Interviewer: The target is bacterial ribosomal RNA large subunit methyltransferase E: MHQDNWSLKAKKMGYRSRAVFKLEEILLKLHKNQINKVLDLGSAPGGWSQFIINKYPHSKIIAVDILHMEPIDGVQFIKKNIEDIDSIQLINSQKGKFDLVISDIAPNLTGISAVDNENIYELNKITINLANIYLSEVNSAVVIKTFQNNNFKSLKKEMELFFKIVQTYKPAASKNKSAETYLYGAR

The starting nanobody, numbered sequentially, is: ELQLVESGGGLVQAGGSLTVSCAASGFTFSRYVMGWSRQAPGKERELVAAITRRGSPGYADTVKGRFTISRDNAKNTLYLQMNSLKPEDTAMYYCAATENRYFSDNSDEGAYWGQGTQVTVSG

The predicted pose of the binder on its target:
């Protein structure tokens, strides 16, 4: 439905969404060379997991979403709300064991900015906390979708509580006028 | 299973007031962003008010200052108080629920609506 050059390119390459190119840009800029164990939060339709398993075929990827996701060879998908992730034994038993957490999570936007900005902030805080719990203490990173809004500075400060390096990145694959941006955290 | 049941619609004179409500069941109400959408005949559906999980409200410009959205998480009930009603507010009003969702390209699959309640403003 949302057809643009990036969506058409993704379709031609067999990817499920243009979001794959956003992650590709971010990982290239961040020079993360080894990716072995990945938690993909809000994974559906699966483009980010597809990209990771194609580029790092020996990685172990656990993907979580409330939405259905078509199977991807090499990716373990669990249909669950990320707020309930502690109930998933496969994941809960692996606290501190992941080297990458990726999250392309956003709430459905209502179009009412006051509500949308608060919902985005709340969801991003949940995602930062999960990344802190599940990422290893060294040589690990998180990539989180967020938006340039009135809560952005506060969100970045919260991320800085847990990660030594926090950087902002706007991928070329994002729409030019979109407030969408990404936060990268490393430790 | 998720259910949203609206009530409280009816006929009201221009300048009048009306409250519609939405009873929710089959899901954890406190985890959902709630809203009210409306659709007049021949028009596109529009979201007129939304309220965060914690009760922070927001409004479309067309209703700001006249409508008040509220929620009671203990009773799983959403409300819309409509004051200073105009004939242009005549529409079917739908309770809407959306979970915090995880989209890489903004699919609309997680929005849920009820059956609607008719509000008709005469004069």
């Amino acid at each position: 439905m949302h057809q643009d050059n990036w969506s058409l390119k993704a379709k031609k390459m067999g990817y499920r969404s243009r979001a794959v190119f956003k992650l590709e840009e971010i990982l290239l800029k961040l020079h993360k060379n080894q990716i072995n164990k990945v938690l993909d939060l809000g994974s559906a339709p699966g483009g980010w997991s597809q990209f990771i398993i194609n580029k790092y075929p020996h990685s172990k990827i656990i993907a979580v979403d409330i939405l259905h996701m078509e199977p991807i060879d090499g990716v373990q998908f669990i249909k669950k709300n990320i707020e309930d992730i502690d109930s998933i034994q496969l994941i809960n038993s692996q606290k501190g064991k992941f080297d990458l957490v990726i999250s392309d999570i956003a709430p459905n936007l209502t179009g009412i900015s006051a509500v949308d900005n608060e919902n985005i902030y709340e969801l991003n805080k949940i995602t930062i906390n999960l990344a802190n719990i599940y990422l290893s203490e060294v040589n690990s990173a998180v990539v989180i979708k967020t938006f340039q809004n009135n809560n952005f500075k506060s969100l970045k400060k919260e991320m800085e509580l847990f990660f030594k390096i926090v950087q902002t990145y706007k991928p070329a694959a994002s729409k030019n006028k979109s407030a969408e941006t990404y936060l990268y955290g490393a430790r | 299973e998720l259910q949203l049941v609206e009530s409280g619609g009816g006929l009201v004179q221009a300048g009048g007031s009306l409250t519609v409500s939405c009873a929710a069941s089959g899901f954890t109400f406190s985890r959902y962003v709630m809203g009210w959408s409306r659709q007049a005949p021949g028009k596109e559906r529009e979201l007129v008010a939304a309220i965060t999980r914690r009760g922070s409200p927001g409004y479309a410009d067309t209703v700001k200052g006249r409508f008040t959205i509220s929620r009671d998480n203990a009773k799983n009930t959403l409300y819309l108080q409509m004051n200073s009603l105009k004939p242009e507010d005549t529409a079917m009003y739908y309770c809407a629920a959306t979970e915090n969702r995880y989209f890489s390209d903004n699919s609309d699959e997680g929005a849920y609506w009820g059956q609607g309640t008719q509000v008709t403003v005469s004069g």

All structures, and all verdicts on whether binding rises, falls or holds, are computed rather than measured.

The first design changes binder Arg31 to His and Pro57 to Leu. What happens?

Designer: Arg31, in CDR1, forms a salt bridge with target Asp84, while Pro57, in CDR2, grazes target Ala114 and Val115. The pair brings a large predicted loss. No reliable complex emerges. Mostly neutral histidine may fail to replace the bridge, but either mutation could be responsible.

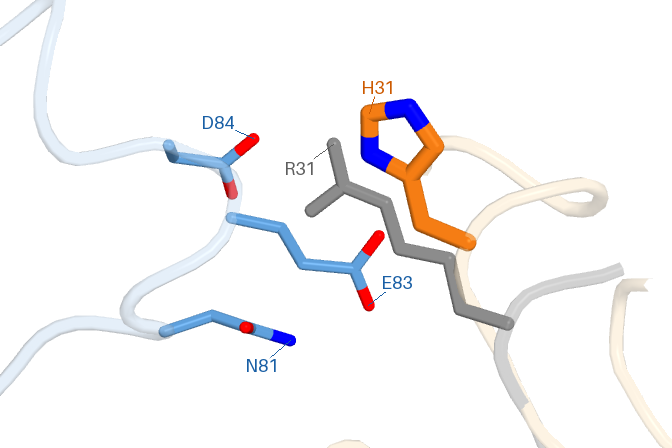
Arg31 to His near target Asn81, Glu83 and Asp84, with the old side chain gray, the new one orange and target residues blue. Only one of the repeated predictions is pictured each time, with dashes for its possible hydrogen bonds; the description keeps to bonds found in a majority of the models.

Interviewer: What about Ile51 to Trp?

Designer: This CDR2 residue only brushes target Val115. The design underperforms the parent sequence in silico. Its placement is uncertain, so contacts offer no explanation.

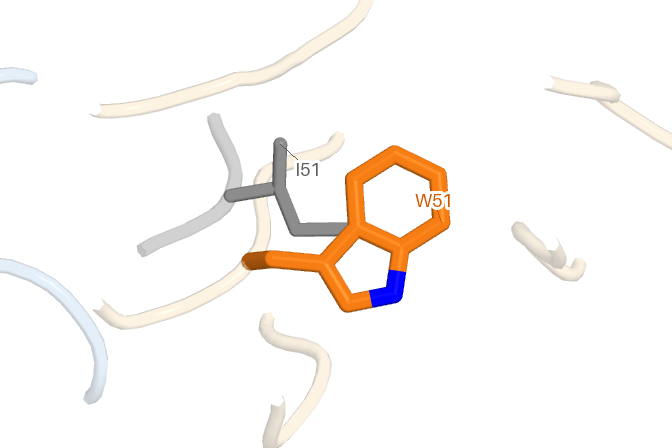
Ile51 to Trp, with no target residue close enough to draw.

Interviewer: And Gly58 to Tyr with Glu109 to Val?

Designer: Gly58, in CDR2, lightly contacts target Ile112 and Val115, and Glu109, in CDR3, just reaches target Leu67. Predicted affinity decreases sharply. There is no dependable pose. Tyrosine may need room that glycine does not, though the two mutations cannot be separated.

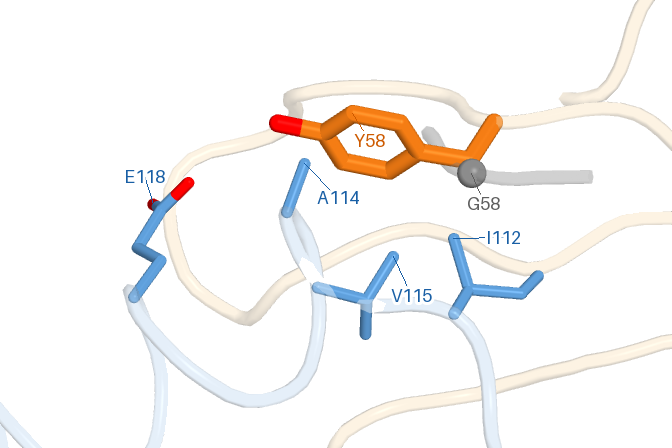
Gly58 to Tyr near target Ile112, Ala114, Val115 and Glu118.

Interviewer: How does Asn106 to His fare?

Designer: Asn106, in CDR3, has no lasting target contact. Predicted affinity is about level, so the parent sequence stays. Histidine skims target Asn108, while binder Thr98 loses its hydrogen bond to that residue and binder Ala50 comes off target Thr110.

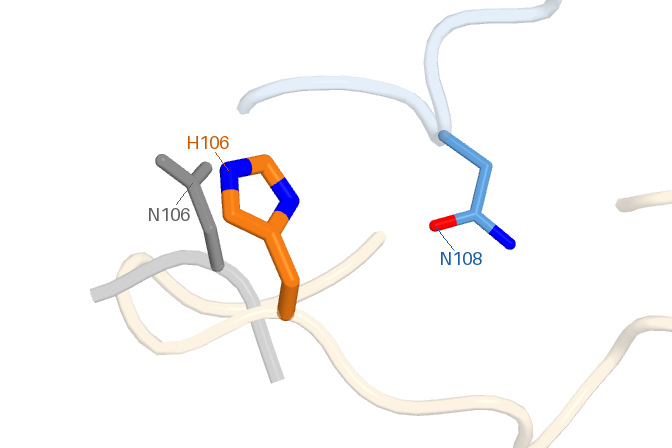
Asn106 to His beside target Asn108.

Interviewer: What does Glu99 to Asp do?

Designer: Glu99, in CDR3, rests against target Ile66 and hydrogen-bonds to target Asn81. The design ties in silico and is set aside. The shorter acid bonds to target Asn108 instead, while binder Thr98 loses its bond there, apparently an even trade.

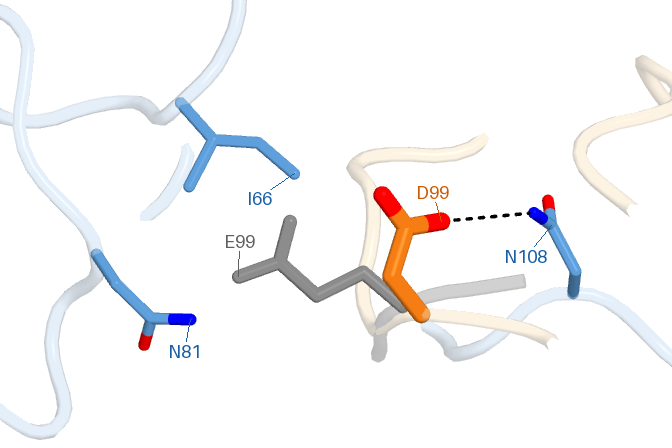
Glu99 to Asp among target Ile66, Asn81 and Asn108.

Interviewer: What about Arg53 to Lys with Arg54 to Trp?

Designer: In CDR2, Arg53 forms salt bridges with target Glu83 and Glu122, and Arg54 just reaches the latter. The predicted loss is large. No trustworthy pose results. Lysine may span two acids less well than arginine's broad charged group, but the bulky tryptophan could also be the cause.

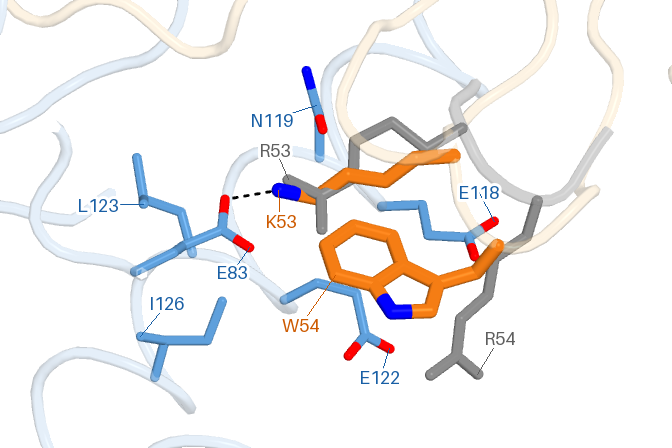
Arg53 to Lys and Arg54 to Trp near target Glu83, Glu118 and Glu122.

Interviewer: And Ser56 to Thr?

Designer: Ser56, in CDR2, grazes target Val115. Predicted affinity increases, making this the parent sequence. Binder Thr56 and Thr52 both hydrogen-bond to target Glu118, perhaps because the branched side chain orients its hydroxyl better. Meanwhile, binder Ala50 leaves target Thr110, and binder Arg54 sits near the like charge of target Lys125.

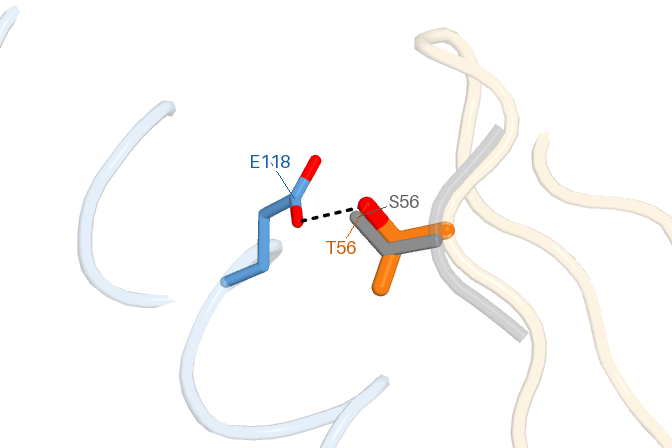
Ser56 to Thr beside target Glu118.

Interviewer: What comes of Arg54 to Gln with Phe103 to Ala?

Designer: Arg54 has that positive neighbor, and Phe103, in CDR3, lies against target Gly42, Asp65 and Leu67. The design outperforms in silico, and both mutations carry forward. Gln54 hydrogen-bonds to target Glu122, while Ala103 makes only faint contacts. Replacing repulsion with a hydrogen bond plausibly helps, but neither mutation can be credited alone.

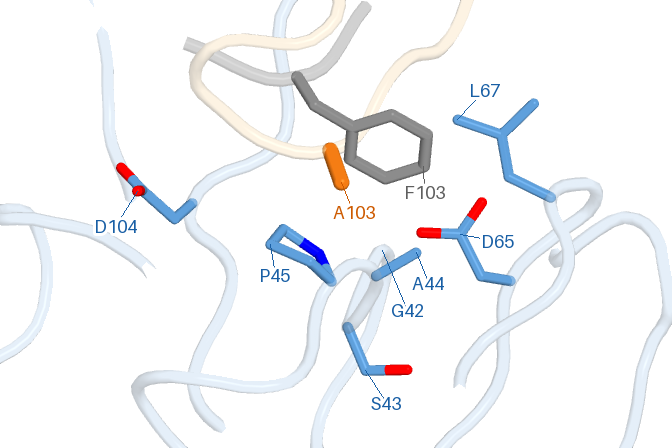
Phe103 to Ala near target Gly42, Ala44, Asp65, Leu67 and Asp104.

Interviewer: How about Glu109 to Ala?

Designer: Glu109 now leans on target Leu67. Predicted affinity holds steady, and the parent sequence is retained. Ala109 makes a backbone hydrogen bond to target Asn108, and binder Arg101 gains a salt bridge with target Asp65. Binder Glu99 loses its bond to target Asn81, possibly offsetting those additions.

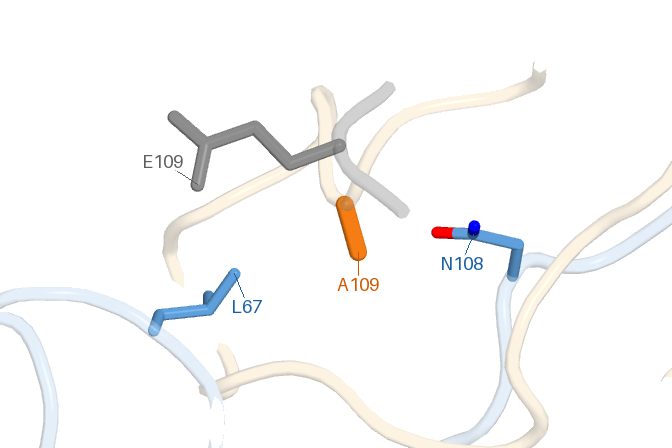
Glu109 to Ala near target Leu67 and Asn108.

Interviewer: And Asn100 to Phe together with Glu109 to Ala?

Designer: Asn100, in CDR3, only skims target Pro107, Asn119, Glu122 and Leu123, while Glu109 contacts target Leu67. This is a predicted gain, and both mutations join the parent sequence. Phe100 settles against all four neighbors. Binder Ala109 and Arg101 make backbone hydrogen bonds to target Asn108, though binder Thr52 loses its bond to target Glu118. Since Ala109 alone is neutral, the ring probably supplies the gain by covering a partly nonpolar surface that asparagine hardly reaches.

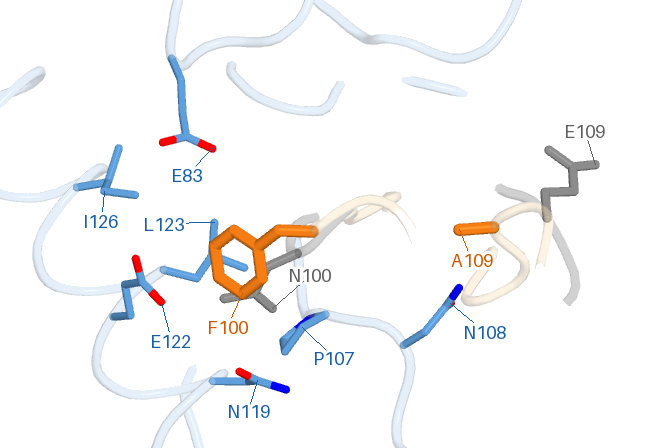
Asn100 to Phe and Glu109 to Ala with target Pro107, Asn108, Asn119, Glu122 and Leu123.

Interviewer: What happens with Tyr102 to Phe and Ser104 to Leu?

Designer: In CDR3, Tyr102 rests on target Gly42, Ile105 and Ala106, and Ser104 brushes target Ala19, Ala44, Pro45 and Asp104. The predicted result is neutral, and neither is kept. Phe102 contacts target Ile66, and Leu104 finds no steady partner. Binder Asp108 replaces binder Arg101 in bonding to target Asn108. The tyrosine hydroxyl seems dispensable in this combination.

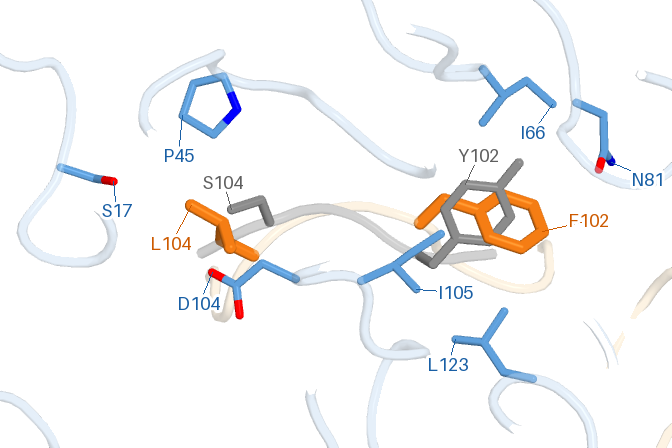
Tyr102 to Phe and Ser104 to Leu near target Pro45, Ile66, Asp104 and Ile105.

Interviewer: What about Thr56 to Tyr with Phe100 to Ser?

Designer: Thr56 now lies against target Glu118, and Phe100 covers the patch around target Pro107. Predicted affinity decreases. Tyr56 meets target Ala114 and Glu118, but Ser100 only grazes target Pro107 and Asn119. Binder Arg53 and Gln54 lose their bonds to target Glu122, although binder Thr52 gains one. Removing the ring at 100 is a likely cause, but tyrosine may contribute.

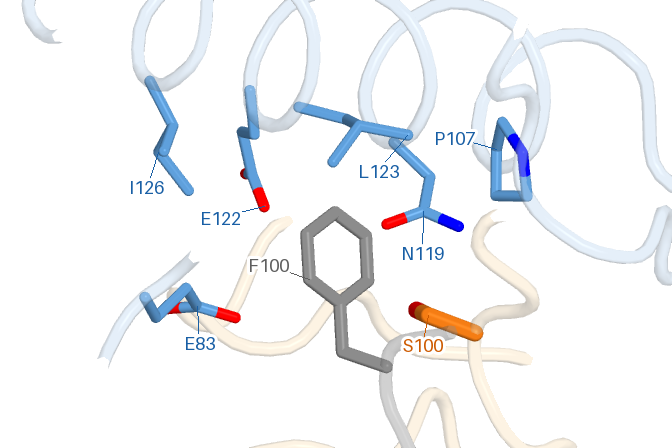
Phe100 to Ser near target Pro107, Asn119, Glu122 and Leu123.

Interviewer: How does Gly110 to Phe do?

Designer: Gly110, in CDR3, has no consistent target partner. The design outperforms in silico and becomes the parent sequence. Binder Phe110 and Ala109 both press against target Thr110, while binder Tyr102 leaves target Gly42. The ring probably helps by burying more of the target loop.

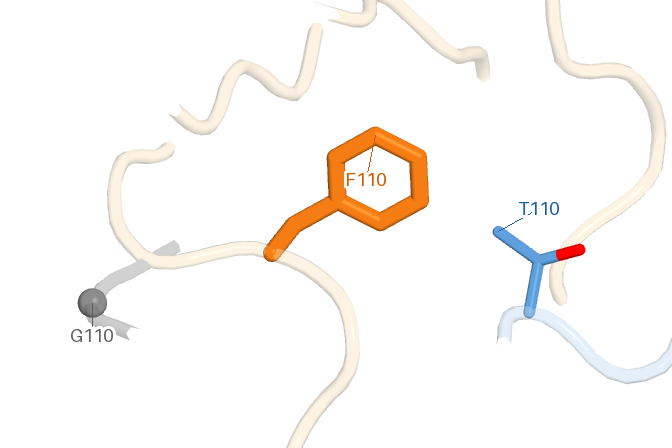
Gly110 to Phe beside target Thr110, with the old binder laid onto the new pose.

Interviewer: And Gly58 to Ala?

Designer: Gly58 still lightly touches target Ile112 and Val115. The mutation gives a large predicted loss. Yet alanine sits against target Ile112, and binder Thr52 and Thr56 gain hydrogen bonds to target Glu118, so contacts do not explain it. Glycine may permit a backbone shape or close approach that other residues hinder, which would also fit the earlier design containing Tyr58.

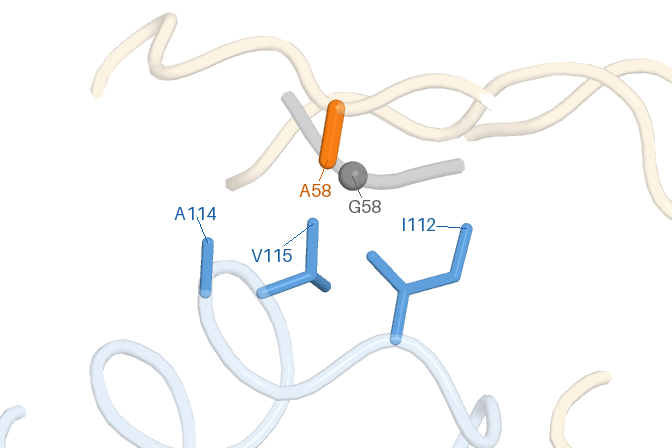
Gly58 to Ala near target Ile112, Ala114 and Val115.

Interviewer: What about Gln54 to Lys with Asp105 to Gly?

Designer: Gln54 rests against and hydrogen-bonds to target Glu122, while Asp105, in CDR3, has no stable contact. Predicted affinity is essentially unchanged, so the parent sequence stands. Lys54 sits near the like charge of target Lys125, and Gly105 remains unengaged. Either that repulsion costs little or the second mutation compensates.

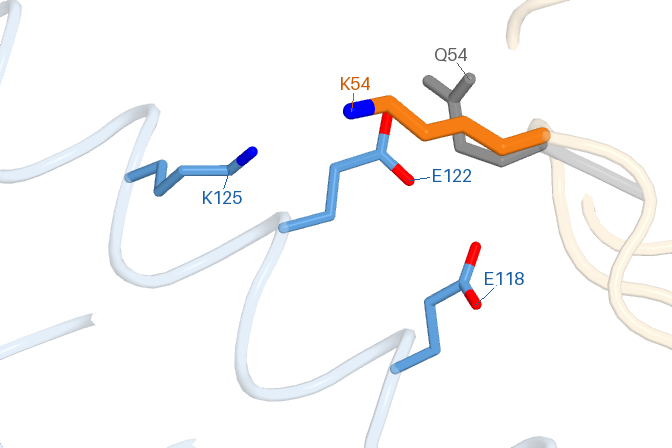
Gln54 to Lys near target Glu118, Glu122 and Lys125.

Interviewer: Which design ranks highest overall?

Designer: The one combining Arg54 to Gln, Ser56 to Thr, Asn100 to Phe, Phe103 to Ala, Glu109 to Ala and Gly110 to Phe. It shows a large predicted gain over the start, with a confidently modelled interface.

Its sequence is: ELQLVESGGGLVQAGGSLTVSCAASGFTFSRYVMGWSRQAPGKERELVAAITRQGTPGYADTVKGRFTISRDNAKNTLYLQMNSLKPEDTAMYYCAATEFRYASDNSDAFAYWGQGTQVTVSG

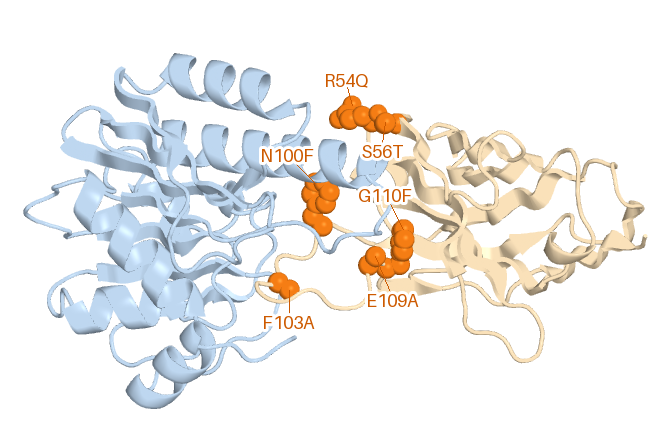
The final complex, with the target pale blue, the binder pale orange and side chains differing from the start as orange spheres.

Interviewer: What does this target want from a binder?

Designer: The predictions favor arginines facing its acids: binder Arg31 at target Asp84, and binder Arg53 at target Glu83 and Glu122. Nearby, they favor neutral polar residues, with threonine at binder 56 and, less certainly, glutamine at 54.

They also favor aromatic rings at binder 100, against target Pro107, Asn119, Glu122 and Leu123, and at binder 110, against target Thr110 alongside binder Ala109. The binder's framework Leu47, with Ala50 and Thr52, covers target Thr110, Ile112 and Val115. Binder Glu99 and Arg101 lie against target Ile66 and Leu67, and binder Asp108 makes a backbone hydrogen bond to target Asn108.

On the binder, the predictions argue against replacing Gly58 or putting tryptophan at 51. Designs that give up Arg31, Arg53 or Phe100 also underperform in silico, though each carries a second mutation that may share the blame.